# A three-helix minibinder for a Motiliproteus sel1 repeat protein

The target is a sel1 repeat family protein from Motiliproteus, or possibly one domain of it: MRNAITSLWLGLVLALGSPLGFGQTPDSLSETDMALGYYKPLAEQGGAYAQLTIGEIYMEGAGVKQDLVEAYAWFAVASAQGVDEATAIMEHVYTKLDEAEREQARALAEQYIEHYSAP

The starting binder has 93 residues: MNLDGLSEEPVMAVLRLLFKRARRIKRRLDEQRARAGDPDSARLSPTTEEMIEEFLAAVEAALARPGLKPAHREELEEARALARELLEKYGAP

Predicted starting complex, target first:
């Protein structure tokens, strides 16, 4: 627990003050684009909280075009890793998808669970 | 493009996302508690509790920064109150 709390806070501070956070997000990007750039590598490495956060960014369209299929897939990985909040959101998002999007969301979720779950 | 407050605005943008998450969690748990009629039936899971503890720590660190704009301080104080309420009401005993 102590390491997870420190990791998210330290990661936020490092992203805002590090070359990766600022050197990879020039002035043309919004503040939310900086958050996506910080959380996406963490989510791809299996960070369940980062996976929840990336899903929320796509669900809200915060700094990116809203993409509920992408959001669903990231929530699915976080849910498979035991993040209760992600499980609660998945059902809500799913009701907003049409049939073609639901097929895409399920397929993408399966791919993301295979590729981005922590070992 | 507004360059004023660049040092605070990225931090606030992330914290606003986490604040929305915390409000959503509270709404869900309040509904669960009301339906069940048993205060112990709605609790933060260990992973969700850890996530809220981390949010609280981040908010407290942001509140400690010098030169914080008054509007940002008000947002952070609300976020702190919400995080503390969640942990007290739904956290492990």
């Amino acid at each position: 627990m102590r390491n997870a709390i420190t990791s998210l806070w330290l990661g936020l501070v490092l992203a805002l003050g590090s070359p990766l956070g600022f050197g990879q997000t020039p002035d043309s990007l919004s503040e939310t684009d900086m958050a996506l750039g910080y959380y996406k590598p963490l989510a791809e490495q299996g960070g369940a909280y980062a996976q929840l956060t990336i899903g929320e960014i796509y669900m809200e369209g915060a700094g990116v075009k809203q993409d509920l299929v992408e959001a669903y897939a990231w929530f699915a990985v976080a849910s498979a890793q035991g993040v209760d909040e992600a499980t609660a959101i998945m059902e809500h998002v799913y009701t907003k998808l049409d049939e073609a999007e639901r097929e895409q969301a399920r397929a993408l979720a399966e791919q993301y669970i295979e590729h981005y779950s922590a070992p | 493009m507004n360059l004023d407050g660049l040092s605070e605005e990225p931090v606030m943008a992330v914290l606003r996302l986490l604040f929305k998450r915390a409000r959503r969690i509270k709404r869900r748990l309040d509904e669960q508690r009301a339906r069940a009629g048993d205060p112990d039936s709605a609790r933060l899971s260990p992973t969700t509790e850890e996530m809220i503890e981390e949010f609280l720590a981040a908010v407290e660190a942001a509140l400690a920064r010098p030169g914080l704009k008054p509007a940002h301080r008000e947002e952070l104080e609300e976020a702190r109150a919400l995080a503390r309420e969640l942990l007290e009401k739904y956290g492990a005993p």

The site is mostly helical, with the target's acidic E31, E56, E60, D84 and E85 set among M34, Y39, Y49, L52 and I57. Binder helix 1 makes most contacts, and both it and helix 2 also touch the target's hydrophobic N-terminal stretch. Every complex here is a computed model, and every binding outcome is a prediction drawn from those models. Each design is compared with the baseline, the best design so far.

## Along helices 1 and 2

The first design changes R to W at position 21, in helix 1, and the modelled interface deteriorates sharply. The arginine packs against target L52 and E56, hydrogen-bonds to T53 and forms a salt bridge with E56. With tryptophan there is no reliable pose, probably because an uncharged side chain cannot replace that polar network.

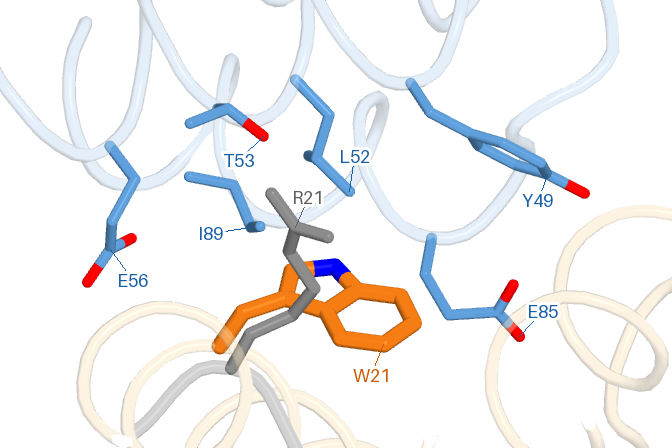
R to W at position 21 near target L52, T53 and E56, with the old side chain gray, the new one orange and target residues blue. Each close-up shows one of several predicted models, with close polar atoms joined by dashes; the text goes by what most predictions agree on, which may be fewer bonds.

With E to L at position 9, also in helix 1, the modelled interface deteriorates severely. The glutamate has no consistent target partner, yet the leucine design cannot be placed with confidence. The contacts do not explain this.

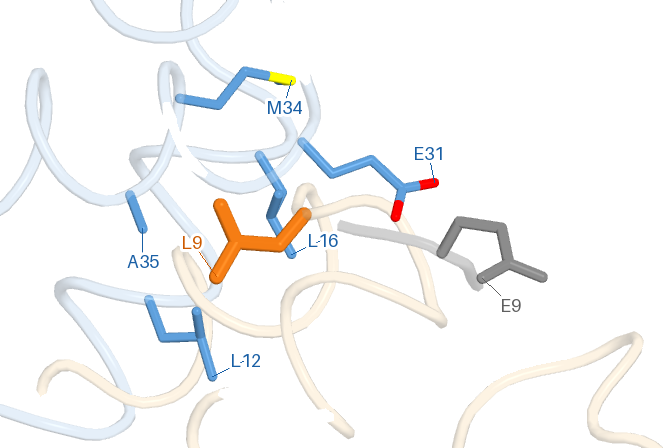
E to L at position 9, laid onto the baseline pose near target L12, L16, E31 and M34.

V to A at position 14 leaves the modelled interface about level. Valine packs on target L12 and Y39, whereas alanine only grazes them in a shifted pose. That packing seems dispensable here, though the baseline keeps valine.

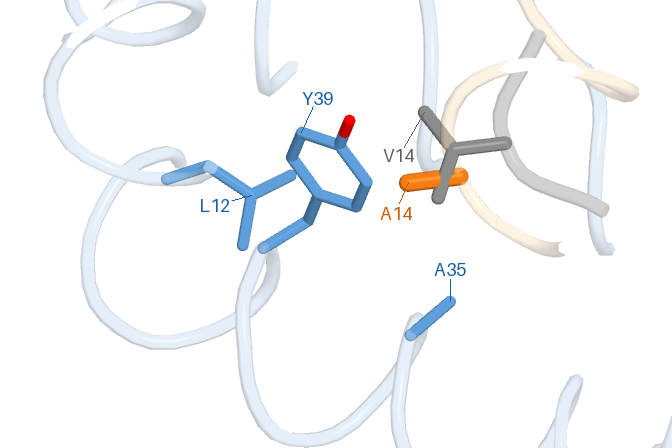
V to A at position 14, with target L12, A35 and Y39.

The modelled interface also holds steady with E to D at position 53, in helix 2. Neither acid engages the target consistently. The pose moves and binder L18 meets target W9, without net benefit, so the edit is dropped.

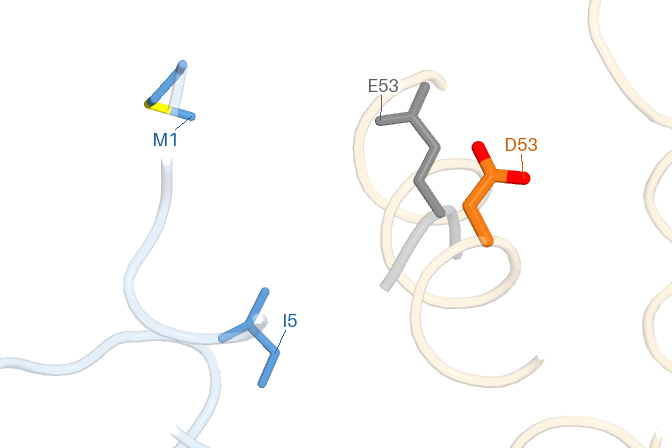
E to D at position 53, with target M1 and I5.

Next comes V to L at position 11, and the modelled interface improves. Valine packs on target L16, but leucine has no lasting partner. The binder shifts, losing contacts from its V14 to target L12 and its A58 to target W9. In exchange, binder L3 packs on target Y38 and binder R16 pairs with target E31. The gain probably comes from this repositioning, and the design becomes the baseline.

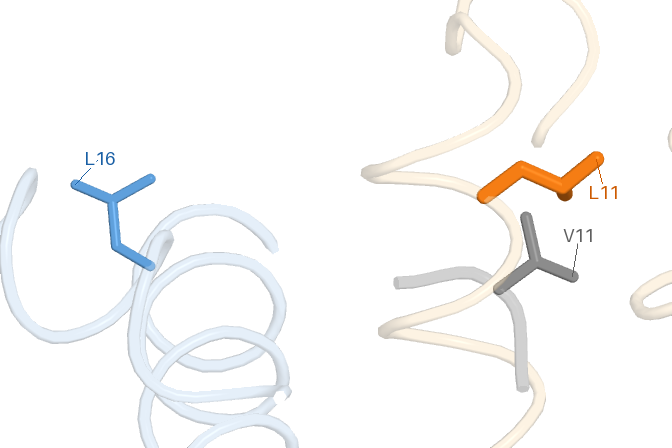
V to L at position 11, with target L16.

## The acidic patch and target Y49

When the edit is R to K at position 28, late in helix 1, the modelled interface deteriorates. Arginine forms a salt bridge with target E85, while lysine merely brushes target A88. Binder M51 also loses its packing on E85. Charge alone seems insufficient, perhaps because the bridge needs arginine's reach and broad guanidinium group.

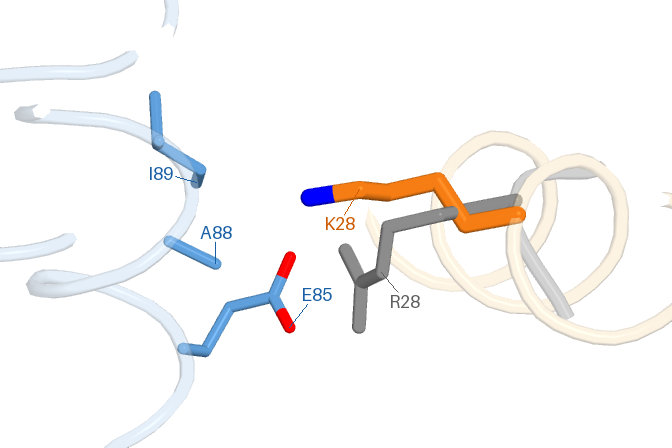
R to K at position 28, with target E85, A88 and I89.

Combining E to S at position 9 with R to I at position 21 makes the modelled interface deteriorate drastically. In this baseline binder E9 packs on target M34 and R21 retains its network around target E56, but the new design has no trustworthy pose. Losing arginine is a plausible cause, although the two edits cannot be separated.

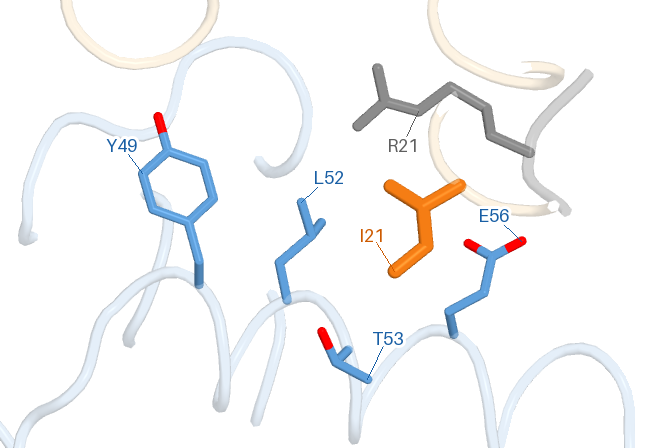
R to I at position 21, with target Y49, L52, T53 and E56.

Another design pairs E to Q at position 54 with K to R at position 89, and the modelled interface improves. Residue 54, in helix 2, skims target Y49 before and after, and residue 89, in helix 3, has no steady contact either way. Removing a negative charge may suit an acidic target, but the contacts offer no explanation and neither edit can be credited alone. Both join the baseline.

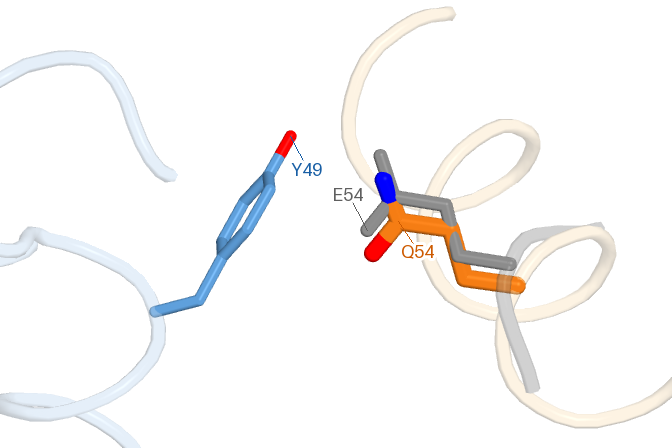
E to Q at position 54, with target Y49.

After I to L at position 25, the modelled interface deteriorates substantially. Isoleucine packs against target E85, which leucine hardly reaches. Binder R24 gives up target E85 and I89 for a bridge to E60, and binder V14 leaves target A35. New hydrogen bonds from binder T47 to target Y49 and G82 do not compensate. Isoleucine's branching may help keep helix 1 seated against E85.

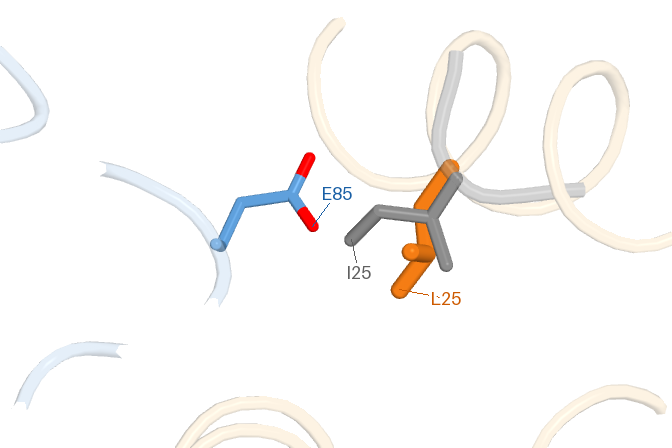
I to L at position 25, with target E85.

## The loops and the helices beside them

The modelled interface deteriorates with N to A at position 2, in the N-terminal loop. The backbone of N2 hydrogen-bonds to target Y38, and alanine keeps no stable contact. The pose shifts, and binder A13 and R16 both lose target E31, outweighing, it seems, relief from binder E9 sitting near that acid. Since the lost hydrogen bond uses backbone, asparagine may act by shaping the loop.

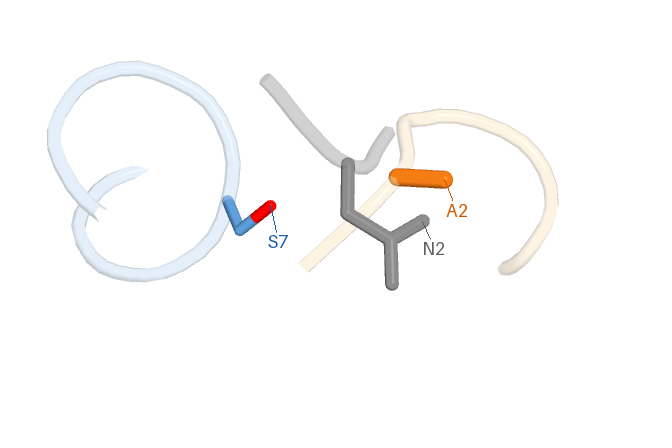
N to A at position 2 near target S7, with the old binder laid onto the new pose.

R to E at position 24 comes together with S to T at loop position 45, and the modelled interface deteriorates heavily. Binder R24 bridges target E56 and E85 and packs on I89, while binder S45 hydrogen-bonds to target D84. No convincing pose remains. An acid between two acids should be repelled, but the threonine may contribute too.

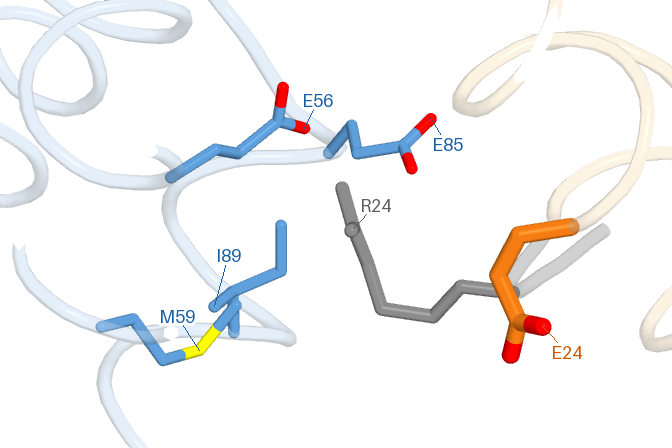
R to E at position 24, with target E56, M59, E85 and I89.

With A to V at position 13 plus M to R at position 51, the modelled interface deteriorates greatly. Binder A13 rests against target E31, and binder M51 lies across target Y49, L52 and E85. The new design finds no dependable placement. Valine could crowd a close approach, or arginine could put charge into a largely nonpolar contact, and either might be responsible.

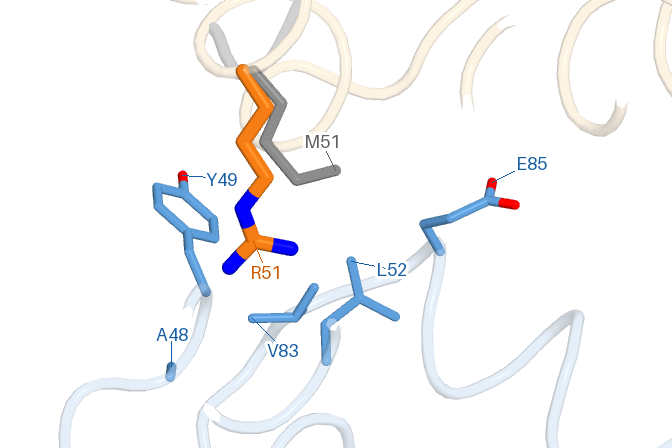
M to R at position 51, laid onto the baseline pose near target Y49, L52 and E85.

## Around target M34, Y39 and D84

E to K at position 9 leaves the modelled interface essentially unchanged. Glutamate sits near the like charge of target E31, whereas lysine packs on target M34, and binder E50 gains packing on target Y49. The position may prefer a long polar side chain of either charge, though leucine and serine were tried on earlier baselines. Glutamate stays.

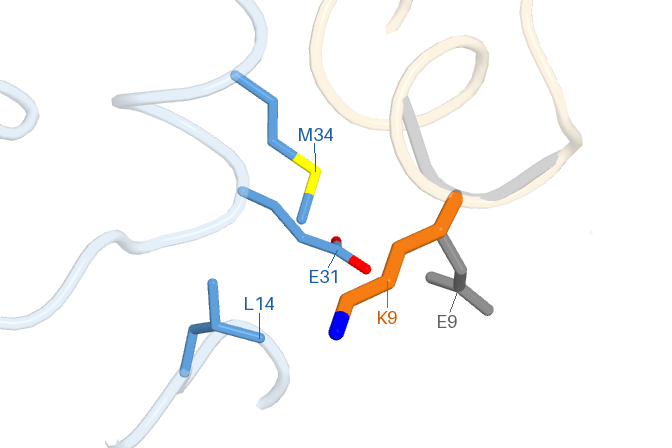
E to K at position 9 near target E31 and M34, with the old binder laid onto the new pose.

For L to P at position 18, the modelled interface improves greatly. Both residues only graze target Y39, so the difference appears in their neighbours. Binder V14 gains a backbone hydrogen bond to Y39, L17 packs on that ring, and A13 reaches target M34. Binder V14 leaves target A35, and binder E9 no longer crowds target E31. Proline cannot donate the usual helical hydrogen bond to the carbonyl four residues earlier, which may free that of V14 for the tyrosine. This design becomes the baseline.

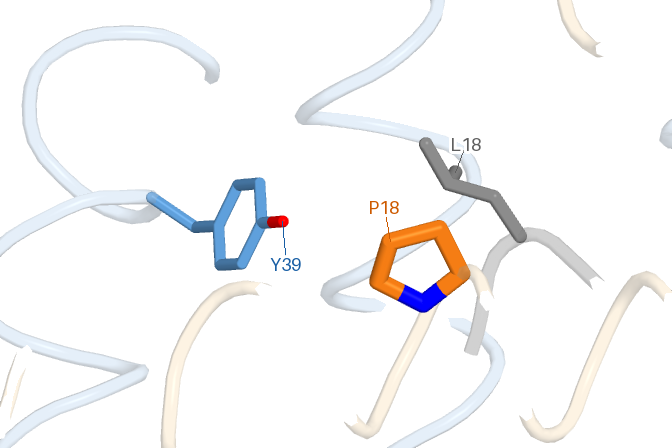
L to P at position 18, with target Y39.

T to S at position 47, in helix 2, makes little difference to the modelled interface. Both residues hydrogen-bond to target D84 and, through their backbone, to target Y49. Serine adds a bond to the backbone of target G82, while binder E9 slips off target M34. The shared hydroxyl seems sufficient, and threonine is retained.

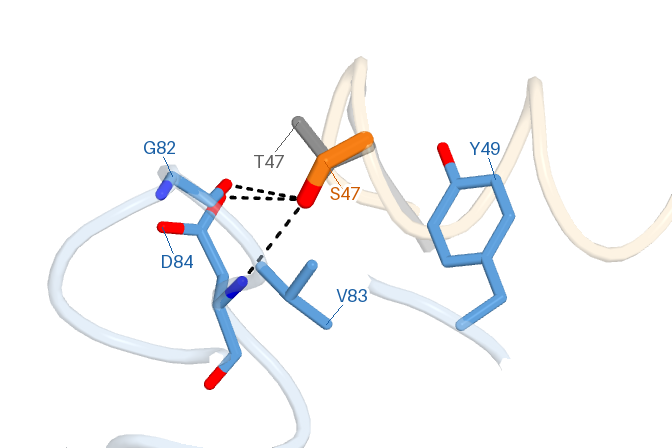
T to S at position 47, with target Y49, G82 and D84.

With A to N at position 13, the modelled interface deteriorates. Alanine packs on target E31 and M34, but asparagine makes only glancing contact with these and A35. Binder E9 loses M34, and a new bond from binder T47 to target G82 does not make up for it. This spot probably favors a very small side chain.

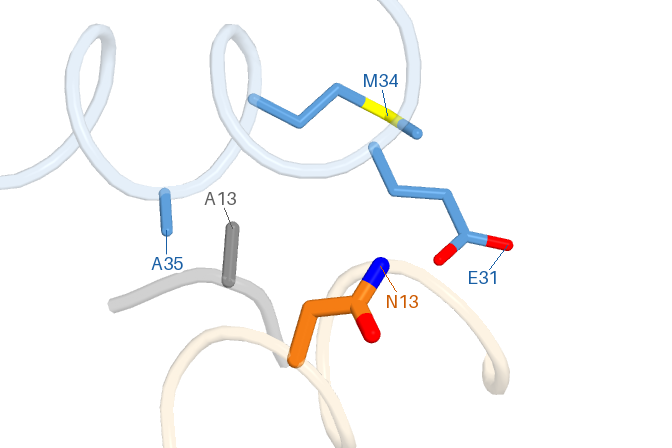
A to N at position 13, with target E31, M34 and A35.

## The whole interface

The best design carries V to L at position 11, L to P at position 18, E to Q at position 54 and K to R at position 89. Its modelled interface improves greatly on the start and is predicted with confidence.

Its sequence is: MNLDGLSEEPLMAVLRLPFKRARRIKRRLDEQRARAGDPDSARLSPTTEEMIEQFLAAVEAALARPGLKPAHREELEEARALARELLERYGAP

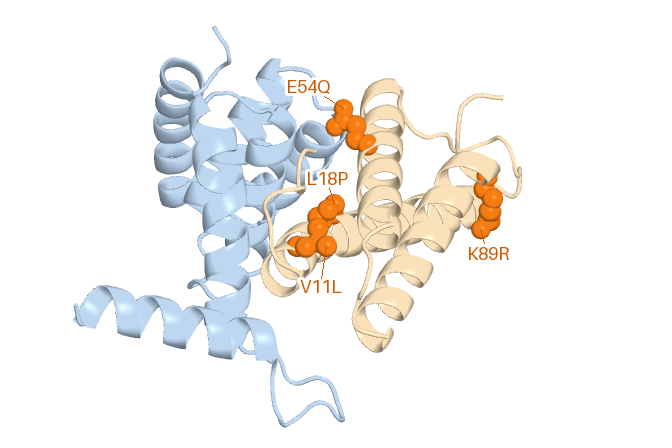
The final complex, with the target pale blue, the binder pale orange and side chains that differ from the start as orange spheres.

The predictions favor a basic face on helix 1, with binder R16 against target E31, K20 against E60, R21 against E56, R24 between E56 and E85, and R28 against E85. Beside these, they favor isoleucine at binder position 25, alanine at 13 and proline at 18, with binder V14 and L17 settling against target Y39. Binder N2 and L11 appear to help set the pose. The favored model also has hydroxyls at binder positions 45 and 47 for target D84, and methionine at 51 over target Y49 and L52.

The predictions argue against tryptophan at binder position 21, leucine at 9, alanine at 2 and asparagine at 13, and against even the conservative swaps to leucine at 25 and lysine at 28. An acid at 24 and arginine at 51 look risky, though each was tested only alongside another edit.